The target is an outer membrane usher protein from Gammaproteobacteria, possibly a single domain of it: MDIENSVITTTLTEGAIGYAKLDTRKGYQIMGVIRLADGSHPPLGISVKDETSHKELGLVADGGFVYLNGIQDDSKLTLRWGDKSCFIQPPKSSNLTTGTVILPCIS

The starting binder is a 117-residue nanobody: QVQLQESGGGLVQAGGSLRLSCAASGSISSFAYMGWYRQAPGKQRELVAVIIVGVPSYADSVKGRFTISRDNAKNTVYLQMDSLRPEDTAVYYCNAKANDPSATTYWGQGTQVTVSS

Modelled complex:
């Protein structure tokens, strides 16, 4: 499986390195709307991926809506389409709301 | 492990209709999304329709003609394809993503849809 590619706090503890990147952590969920700097959104079907693990945590739907699952507090998310890319810093689990959040995606 | 099995493809005249089905079997109880992709010869695979958290989304090329739906009790996703055009000719693949940290994506074997003019 993706033992070494599975990203966990690998630089902090060896236990996390050897074990935690098996993706056994549930993580948390966000329902969001992705917005670019110009107010637009990425196209339908673009993957929202964890920068470190490269795993898809969600898929862009109509209007930039996304359901993200498996986010960790140290996650950074990337989107790529055509010659464009952007980055999302998701809110930490301690700051979650129950509603849909705006997720700025910065180039 | 999860297995996806498509059915319902075939040959149809332009203007006709087909309904594709994709049954999911195995030990997984929920999916973050289920949907349909298609791939015509020499083309890249493209998203056709997807249901994410109960909300359908469609590629512009099929809006108003295709309808995706899901039967949670049967763990099955459907694609109703109306007003078919020769440009819809492709292998249609069912796709699903596990709703867990593994983020595993599952694909069916594909079912051929051929629309004759």
């Amino acid at each position: 499986m993706d033992i070494e590619n599975s990203v966990i706090t690998t630089t902090l503890t060896e236990g996390a390195i050897g074990y935690a990147k098996l993706d056994t952590r549930k993580g948390y969920q966000i329902m969001g709307v992705i917005r670019l700097a110009d107010g637009s959104h990425p196209p339908l079907g673009i993957s929202v991926k964890d920068e470190t693990s490269h795993k898809e945590l969600g898929l862009v739907a109509d209007g930039g809506f996304v359901y993200l699952n498996g986010i960790q507090d140290d996650s950074k998310l990337t989107l790529r389409w055509g010659d464009k890319s952007c980055f999302i810093q998701p809110p930490k689990s301690s700051n979650l709301t129950t509603g849909t959040v705006i997720l700025p995606c910065i180039s | 492990q999860v297995q996806l099995q498509e059915s319902g493809g075939g040959l149809v005249q332009a203007g006709g209709s087909l309904r594709l089905s994709c049954a999911a079997s195995g030990s997984i109880s929920s999916f973050a999304y289920m949907g349909w992709y298609r791939q015509a010869p020499g083309k890249q695979r493209e998203l056709v329709a997807v249901i994410i958290v109960g909300v359908p989304s469609y590629a512009d090329s099929v809006k108003g003609r295709f309808t995706i739906s899901r039967d949670n009790a049967k763990n099955t996703v459907y694609l109703q394809m109306d007003s078919l055009r020769p440009e819809d000719t492709a292998v249609y693949y069912c796709n699903a993503k596990a709703n867990d940290p593994s983020a595993t994506t599952y694909w069916g074997q594909g079912t051929q849809v051929t629309v004759s003019s």

The site is mostly β-strand. The target offers hydrophobic and aromatic surface at Leu44, Leu59, Phe65 and Tyr67, polar groups at Glu56, Asp62 and Asn69, and a loop from Arg25 to Gly27. Numbering is sequential along each chain, without an antibody scheme. Nothing here has been tested at the bench: the structures and all effects on binding are computed.

At the start, the nanobody's Tyr33 in CDR1 and Lys97 in CDR3 engage the target's Glu56, and framework Leu47 meets the target's Leu44. CDR2 lies across the strands, while CDR3 reaches Tyr67, Asn69 and Lys26 of the target.

The first variant, Tyr58Arg in CDR2, ranks worse than the starting design. Tyrosine only grazes the target's Leu44 and Asp62, and arginine does the same, forming no salt bridge with the aspartate. The contacts do not explain the loss.

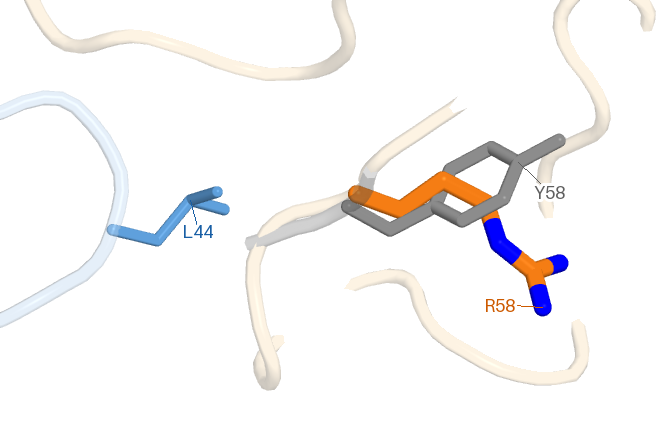
Tyr58Arg beside the target's Leu44, with the old binder laid onto the new pose, the old side chain gray, the new one orange and target residues blue. Each close-up shows one of several predicted models, with close polar atoms joined by dashes; the discussion ignores those that don't recur across predictions.

Asn99Phe, in CDR3, is expected to hurt badly. The asparagine hydrogen-bonds to the target's Tyr67 and Asn69, which a phenyl ring cannot do. The variant has no reliable predicted pose, so lost polar pairing and added bulk are only likely causes.

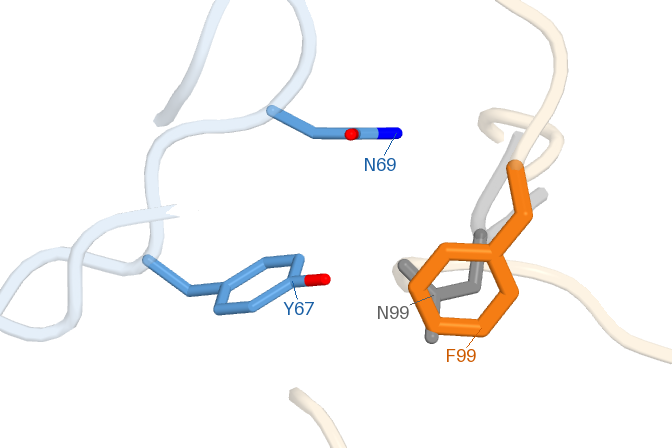
Asn99Phe with the target's Tyr67 and Asn69.

With Val53Tyr in CDR2, the design scores far below the start. Valine rests against the target's Tyr67, and with tyrosine in its place the binder cannot be positioned with confidence. There may be too little room here for a second ring.

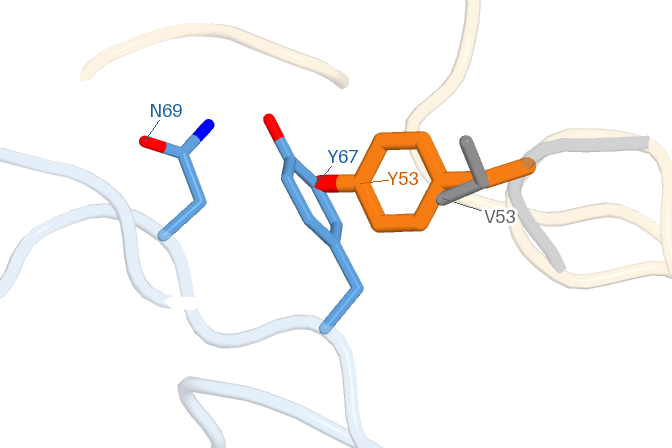
Val53Tyr near the target's Tyr67 and Asn69, with the variant laid onto the earlier design's pose.

Next door, Ile52Val ranks better and becomes the best design so far. Isoleucine leans on the target's Leu59, whereas valine, one methyl group smaller, meets Phe65. The binder's Asn99 also comes into close contact with the target's Tyr67. Trimming the side chain seems to let the binder settle more snugly on the strands while keeping this spot hydrophobic.

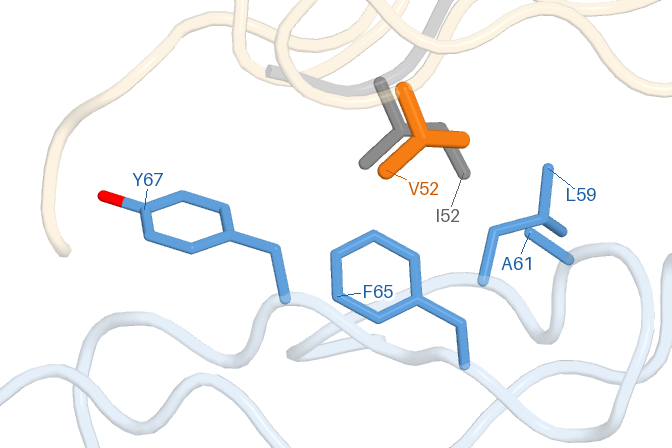
Ile52Val among the target's Leu59, Ala61, Phe65 and Tyr67.

Thr105Tyr, made in CDR3 of the Val52 design, ranks far worse. The threonine just brushes the target's Glu56, and the tyrosine variant yields no trustworthy pose. So light a contact says little about the cause, though a larger residue may disturb the way the loop sits.

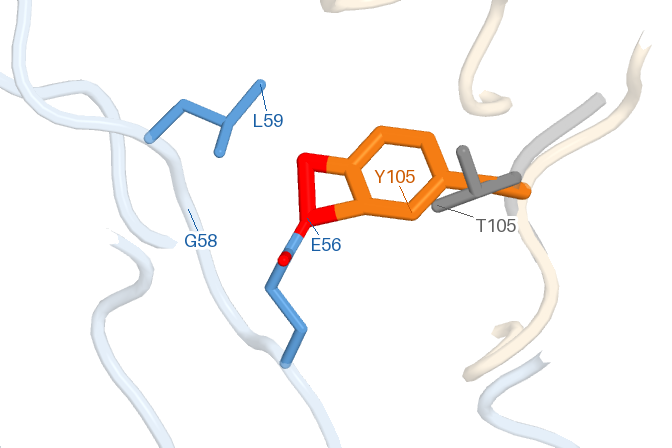
Thr105Tyr with the target's Glu56, Gly58 and Leu59.

Pro101Asn, also in CDR3, is expected to help, and it is carried forward with Val52. Proline simply lies against the target's Lys26. Asparagine keeps that contact and adds hydrogen bonds to the backbone of Arg25, Lys26 and Gly27. A small amide suits a loop with exposed peptide groups, and these bonds apparently outweigh the loss of the salt bridge between the binder's Lys97 and the target's Glu56.

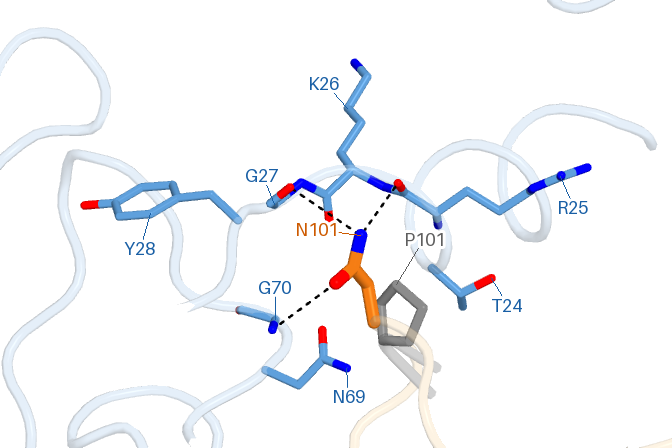
Pro101Asn at the target's loop from Thr24 to Tyr28, with Asn69 and Gly70.

In CDR1, Tyr33Gln scores about level with the best design so far and is not kept. Tyrosine hydrogen-bonds to the target's Glu56 and lies against both Glu56 and Leu59, while glutamine retains only the Leu59 contact. The binder's Lys97 picks up a hydrogen bond to the Glu56 backbone, but its Asn99 loses the bond to Asn69 and its Asn101 the bond to Arg25. That the design absorbs all this suggests the ring and its hydroxyl are replaceable.

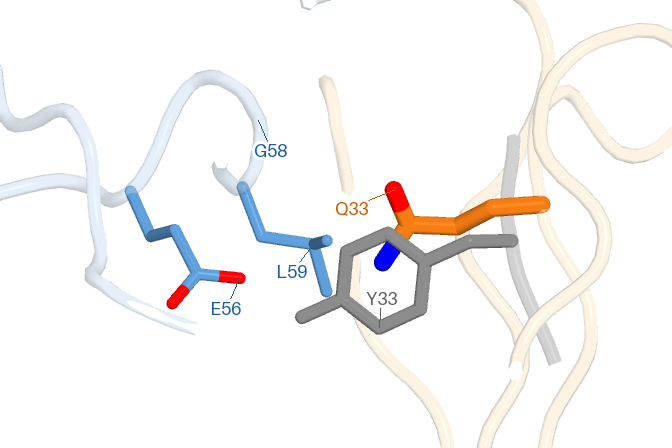
Tyr33Gln facing the target's Glu56, Gly58 and Leu59.

Thr105Gln ranks below the best design so far. The longer side chain turns threonine's glancing contact with the target's Glu56 into a hydrogen bond, so the contacts alone would suggest a gain. Perhaps a bond at the rim is worth little against competing water, or β-branched threonine better supports the local backbone.

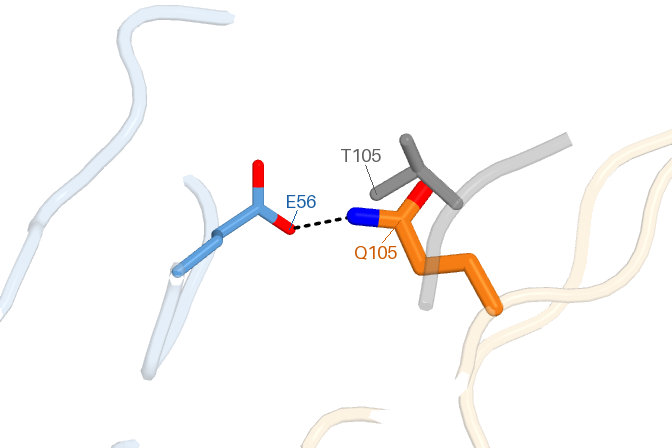
Thr105Gln and the target's Glu56.

Ala103Leu in CDR3 makes no appreciable difference to the ranking, so alanine stays. Alanine touches the target's Lys55, whereas leucine reaches Leu57 and Asn69, and the binder's Lys97 regains its salt bridge with Glu56. There is evidently room for leucine, but the new contacts bring no net predicted benefit.

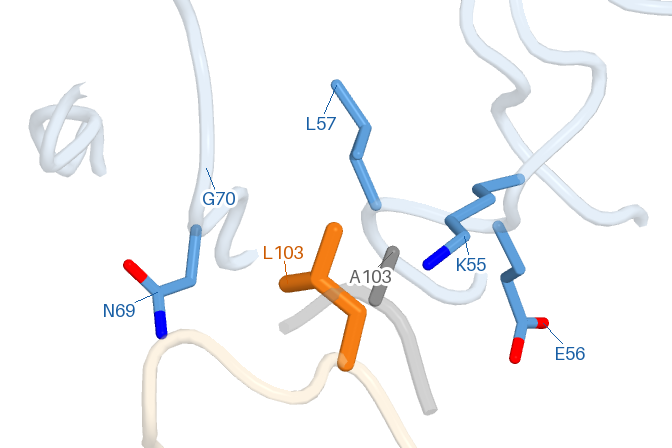
Ala103Leu near the target's Lys55, Glu56, Leu57, Asn69 and Gly70.

Tyr33Pro scores far below the best design so far. Proline gives up tyrosine's hold on the target's Glu56 and only skims Leu59 and Tyr67. The binder's Asn99 lets go of Tyr67, and its Lys97 leaves the target's Leu57. New polar bonds from Lys97 to Glu56 and a contact from the binder's Phe31 to Tyr67 do not compensate. Since glutamine is tolerated, the likely trouble is proline's short reach over Leu59 or its constraint on the backbone.

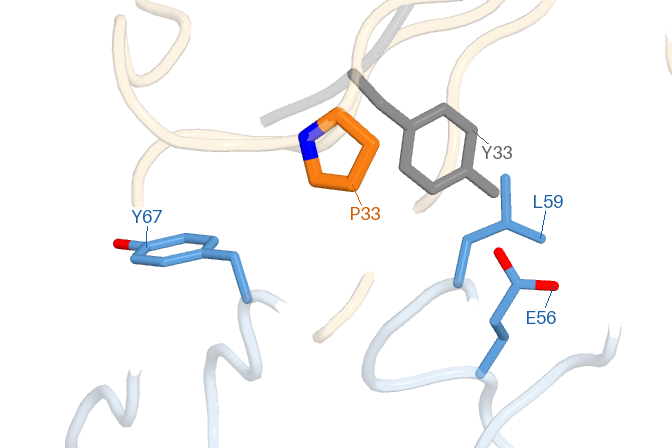
Tyr33Pro with the target's Glu56, Leu59 and Tyr67.

Back in CDR2, Ser57Leu is predicted to hurt severely. The serine sits close against the target's strand at Ala61 and Asp62 and hydrogen-bonds to the Asp62 backbone. Leucine has no hydroxyl and needs more space, and either could explain why no dependable pose emerges.

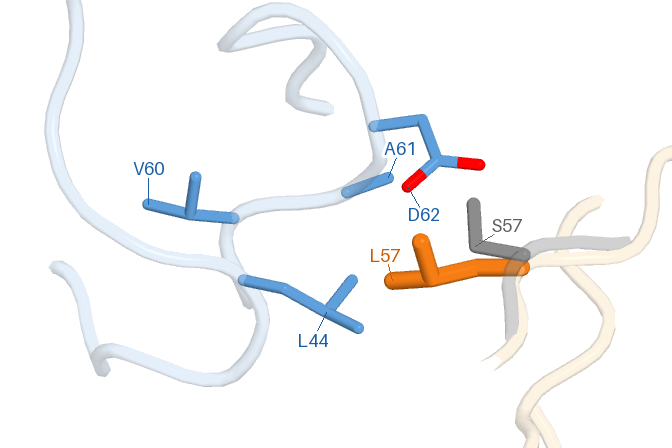
Ser57Leu near the target's Leu44, Val60, Ala61 and Asp62, with the variant laid onto the earlier design's pose.

Ala103Phe ranks worse than the best design so far. The ring trades alanine's contact with the target's Lys55 for the stretch from Glu56 to Gly58. The binder's Tyr33 leaves Glu56, moving against the target's Gly58 and bonding to the backbone of Leu59 and Tyr67, while the binder's Val50 loses Leu59. Leucine is accommodated at position 103, but phenylalanine seems large enough to displace its neighbors.

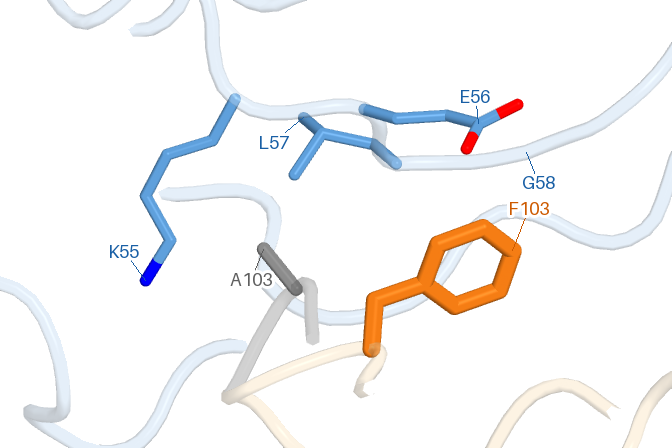
Ala103Phe along the target's Lys55, Glu56, Leu57 and Gly58.

For Tyr58Asn, the outcome is a steep drop in rank. Like tyrosine, asparagine makes only marginal contact with the target's Leu44 and Asp62, but the binder's Val50 now comes away from Leu59. The tyrosine may matter more for bracing CDR2 than for anything it touches on the target.

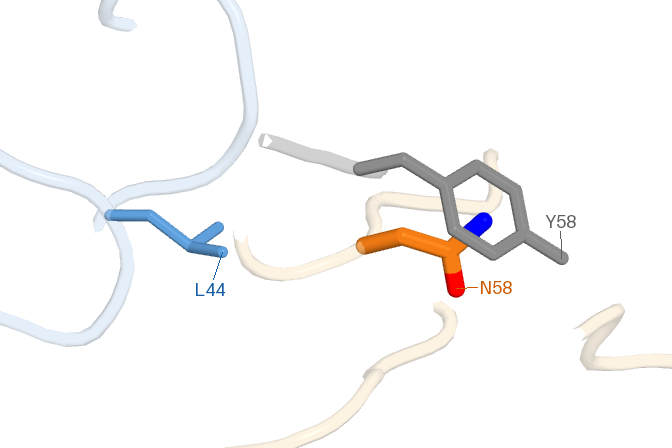
Tyr58Asn beside the target's Leu44.

Asn99Ile is expected to hurt a great deal. Asparagine's hydrogen bonds to the target's Tyr67 and Asn69 and its close fit against Tyr67 give way to a main-chain bond to Asn69. The binder's Tyr33 shifts off Glu56 and its Val50 off Leu59, as with Ala103Phe. Both hydrophobic replacements fare poorly, which points to a need for the amide's hydrogen bonding.

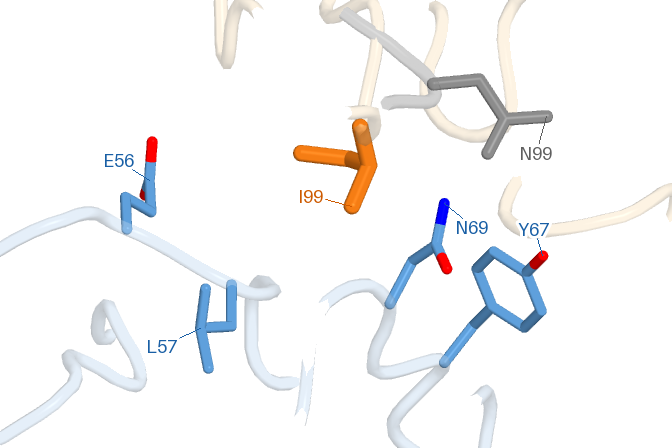
Asn99Ile with the target's Glu56, Leu57, Tyr67 and Asn69.

Pro56Ile, in CDR2, scores above the best design so far and joins Val52 and Asn101. Neither proline nor isoleucine does more than graze the target's Asp62. The gains are among the binder's neighboring residues: Val52 now contacts the target's Ala61, Val55 reaches Phe65, and Ser57 meets Leu44. Removing the proline ring plausibly frees the loop to lie closer to the strands.

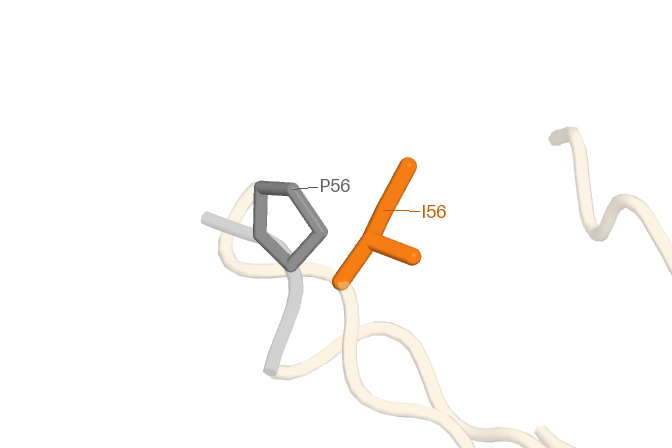
Pro56Ile, with no target residue close enough to be drawn.

Tyr58Trp, made on this new background, ranks far worse. Tryptophan keeps tyrosine's faint touch on the target's Leu44 and loses the one on Asp62, too small a change to explain the drop. With arginine, asparagine and now another aromatic all faring worse, the position seems to need tyrosine's particular shape.

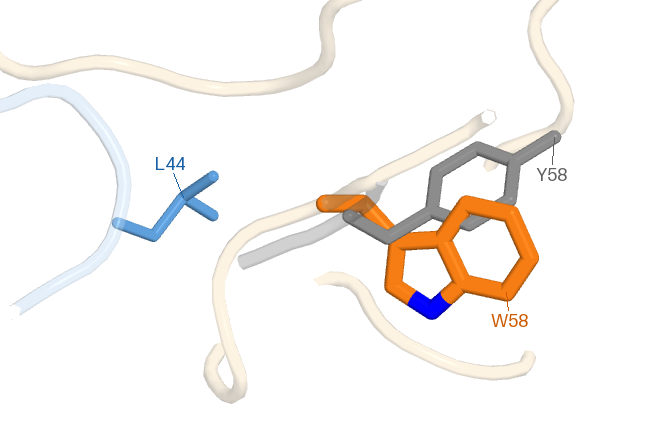
Tyr58Trp beside the target's Leu44.

Tried with Ile56 in place, Thr105Gln again ranks worse. Glutamine once more hydrogen-bonds to the target's Glu56, which threonine scarcely reaches. The binder's Lys97 loses its contact with the target's Leu57, and a main-chain bond to Asn69 passes from the binder's Asp100 to Asn99. This fits the idea that a larger residue at 105 unsettles CDR3.

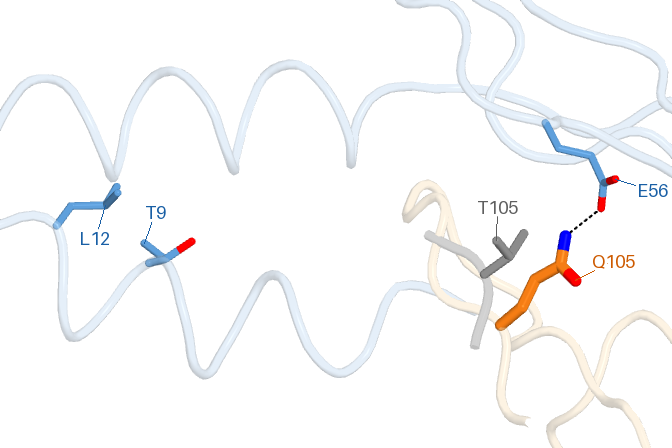
Thr105Gln with the target's Thr9, Leu12 and Glu56.

Tyr33Gln on the same background leaves the ranking essentially unchanged, and tyrosine stays. Glutamine again keeps the target's Leu59 and gives up Glu56. The binder's Lys97 gains a salt bridge and a backbone hydrogen bond to Glu56, and its Asn101 bonds to the Gly27 backbone, while its Asp100 loses the bond to Asn69. The gains and losses appear to cancel.

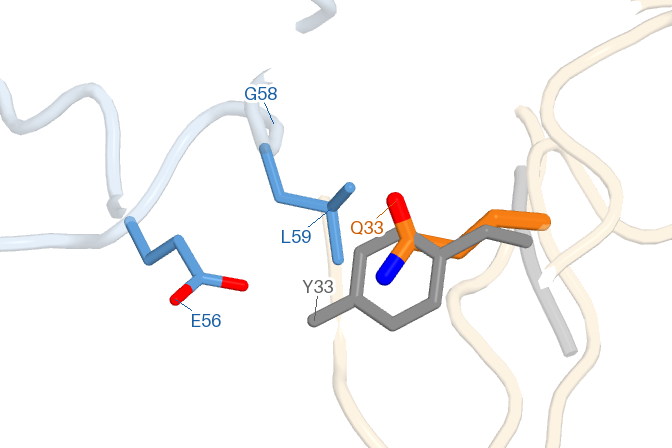
Tyr33Gln near the target's Glu56, Gly58 and Leu59.

The best design overall is Ile52Val/Pro56Ile/Pro101Asn, which ranks far above the start and has a confidently predicted interface: QVQLQESGGGLVQAGGSLRLSCAASGSISSFAYMGWYRQAPGKQRELVAVIVVGVISYADSVKGRFTISRDNAKNTVYLQMDSLRPEDTAVYYCNAKANDNSATTYWGQGTQVTVSS

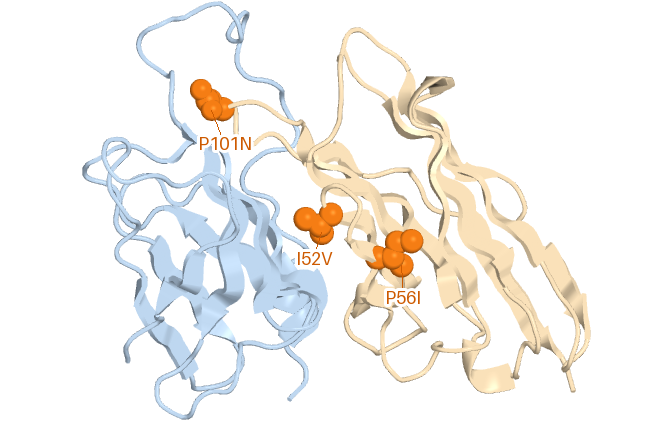
The whole final complex, with the target pale blue, the binder pale orange and the side chains that differ from the start as orange spheres.

Against this target, the predictions favor compact hydrophobic side chains in CDR2, with the valines at 50, 52, 53 and 55 covering the target's Met31, Leu59, Ala61, Phe65 and Tyr67. Isoleucine is preferred to proline at binder position 56, probably for its effect on the loop. Small polar residues supply the anchors: the binder's Ser57 to the Asp62 backbone, its Asn99 to Tyr67 and Asn69, and its Asn101 to the backbone around Arg25 and Gly70. Position 33 can be tyrosine or glutamine, both of which reach the target's Leu59, but proline fares badly. The binder's Tyr58 and Thr105 are best left alone despite their slight contacts. The predictions disfavor aromatic rings at 53, 103 and 105 and hydrophobic replacements at 57 and 99, and an extra polar bond to the target's Glu56 is no guarantee of a better rank.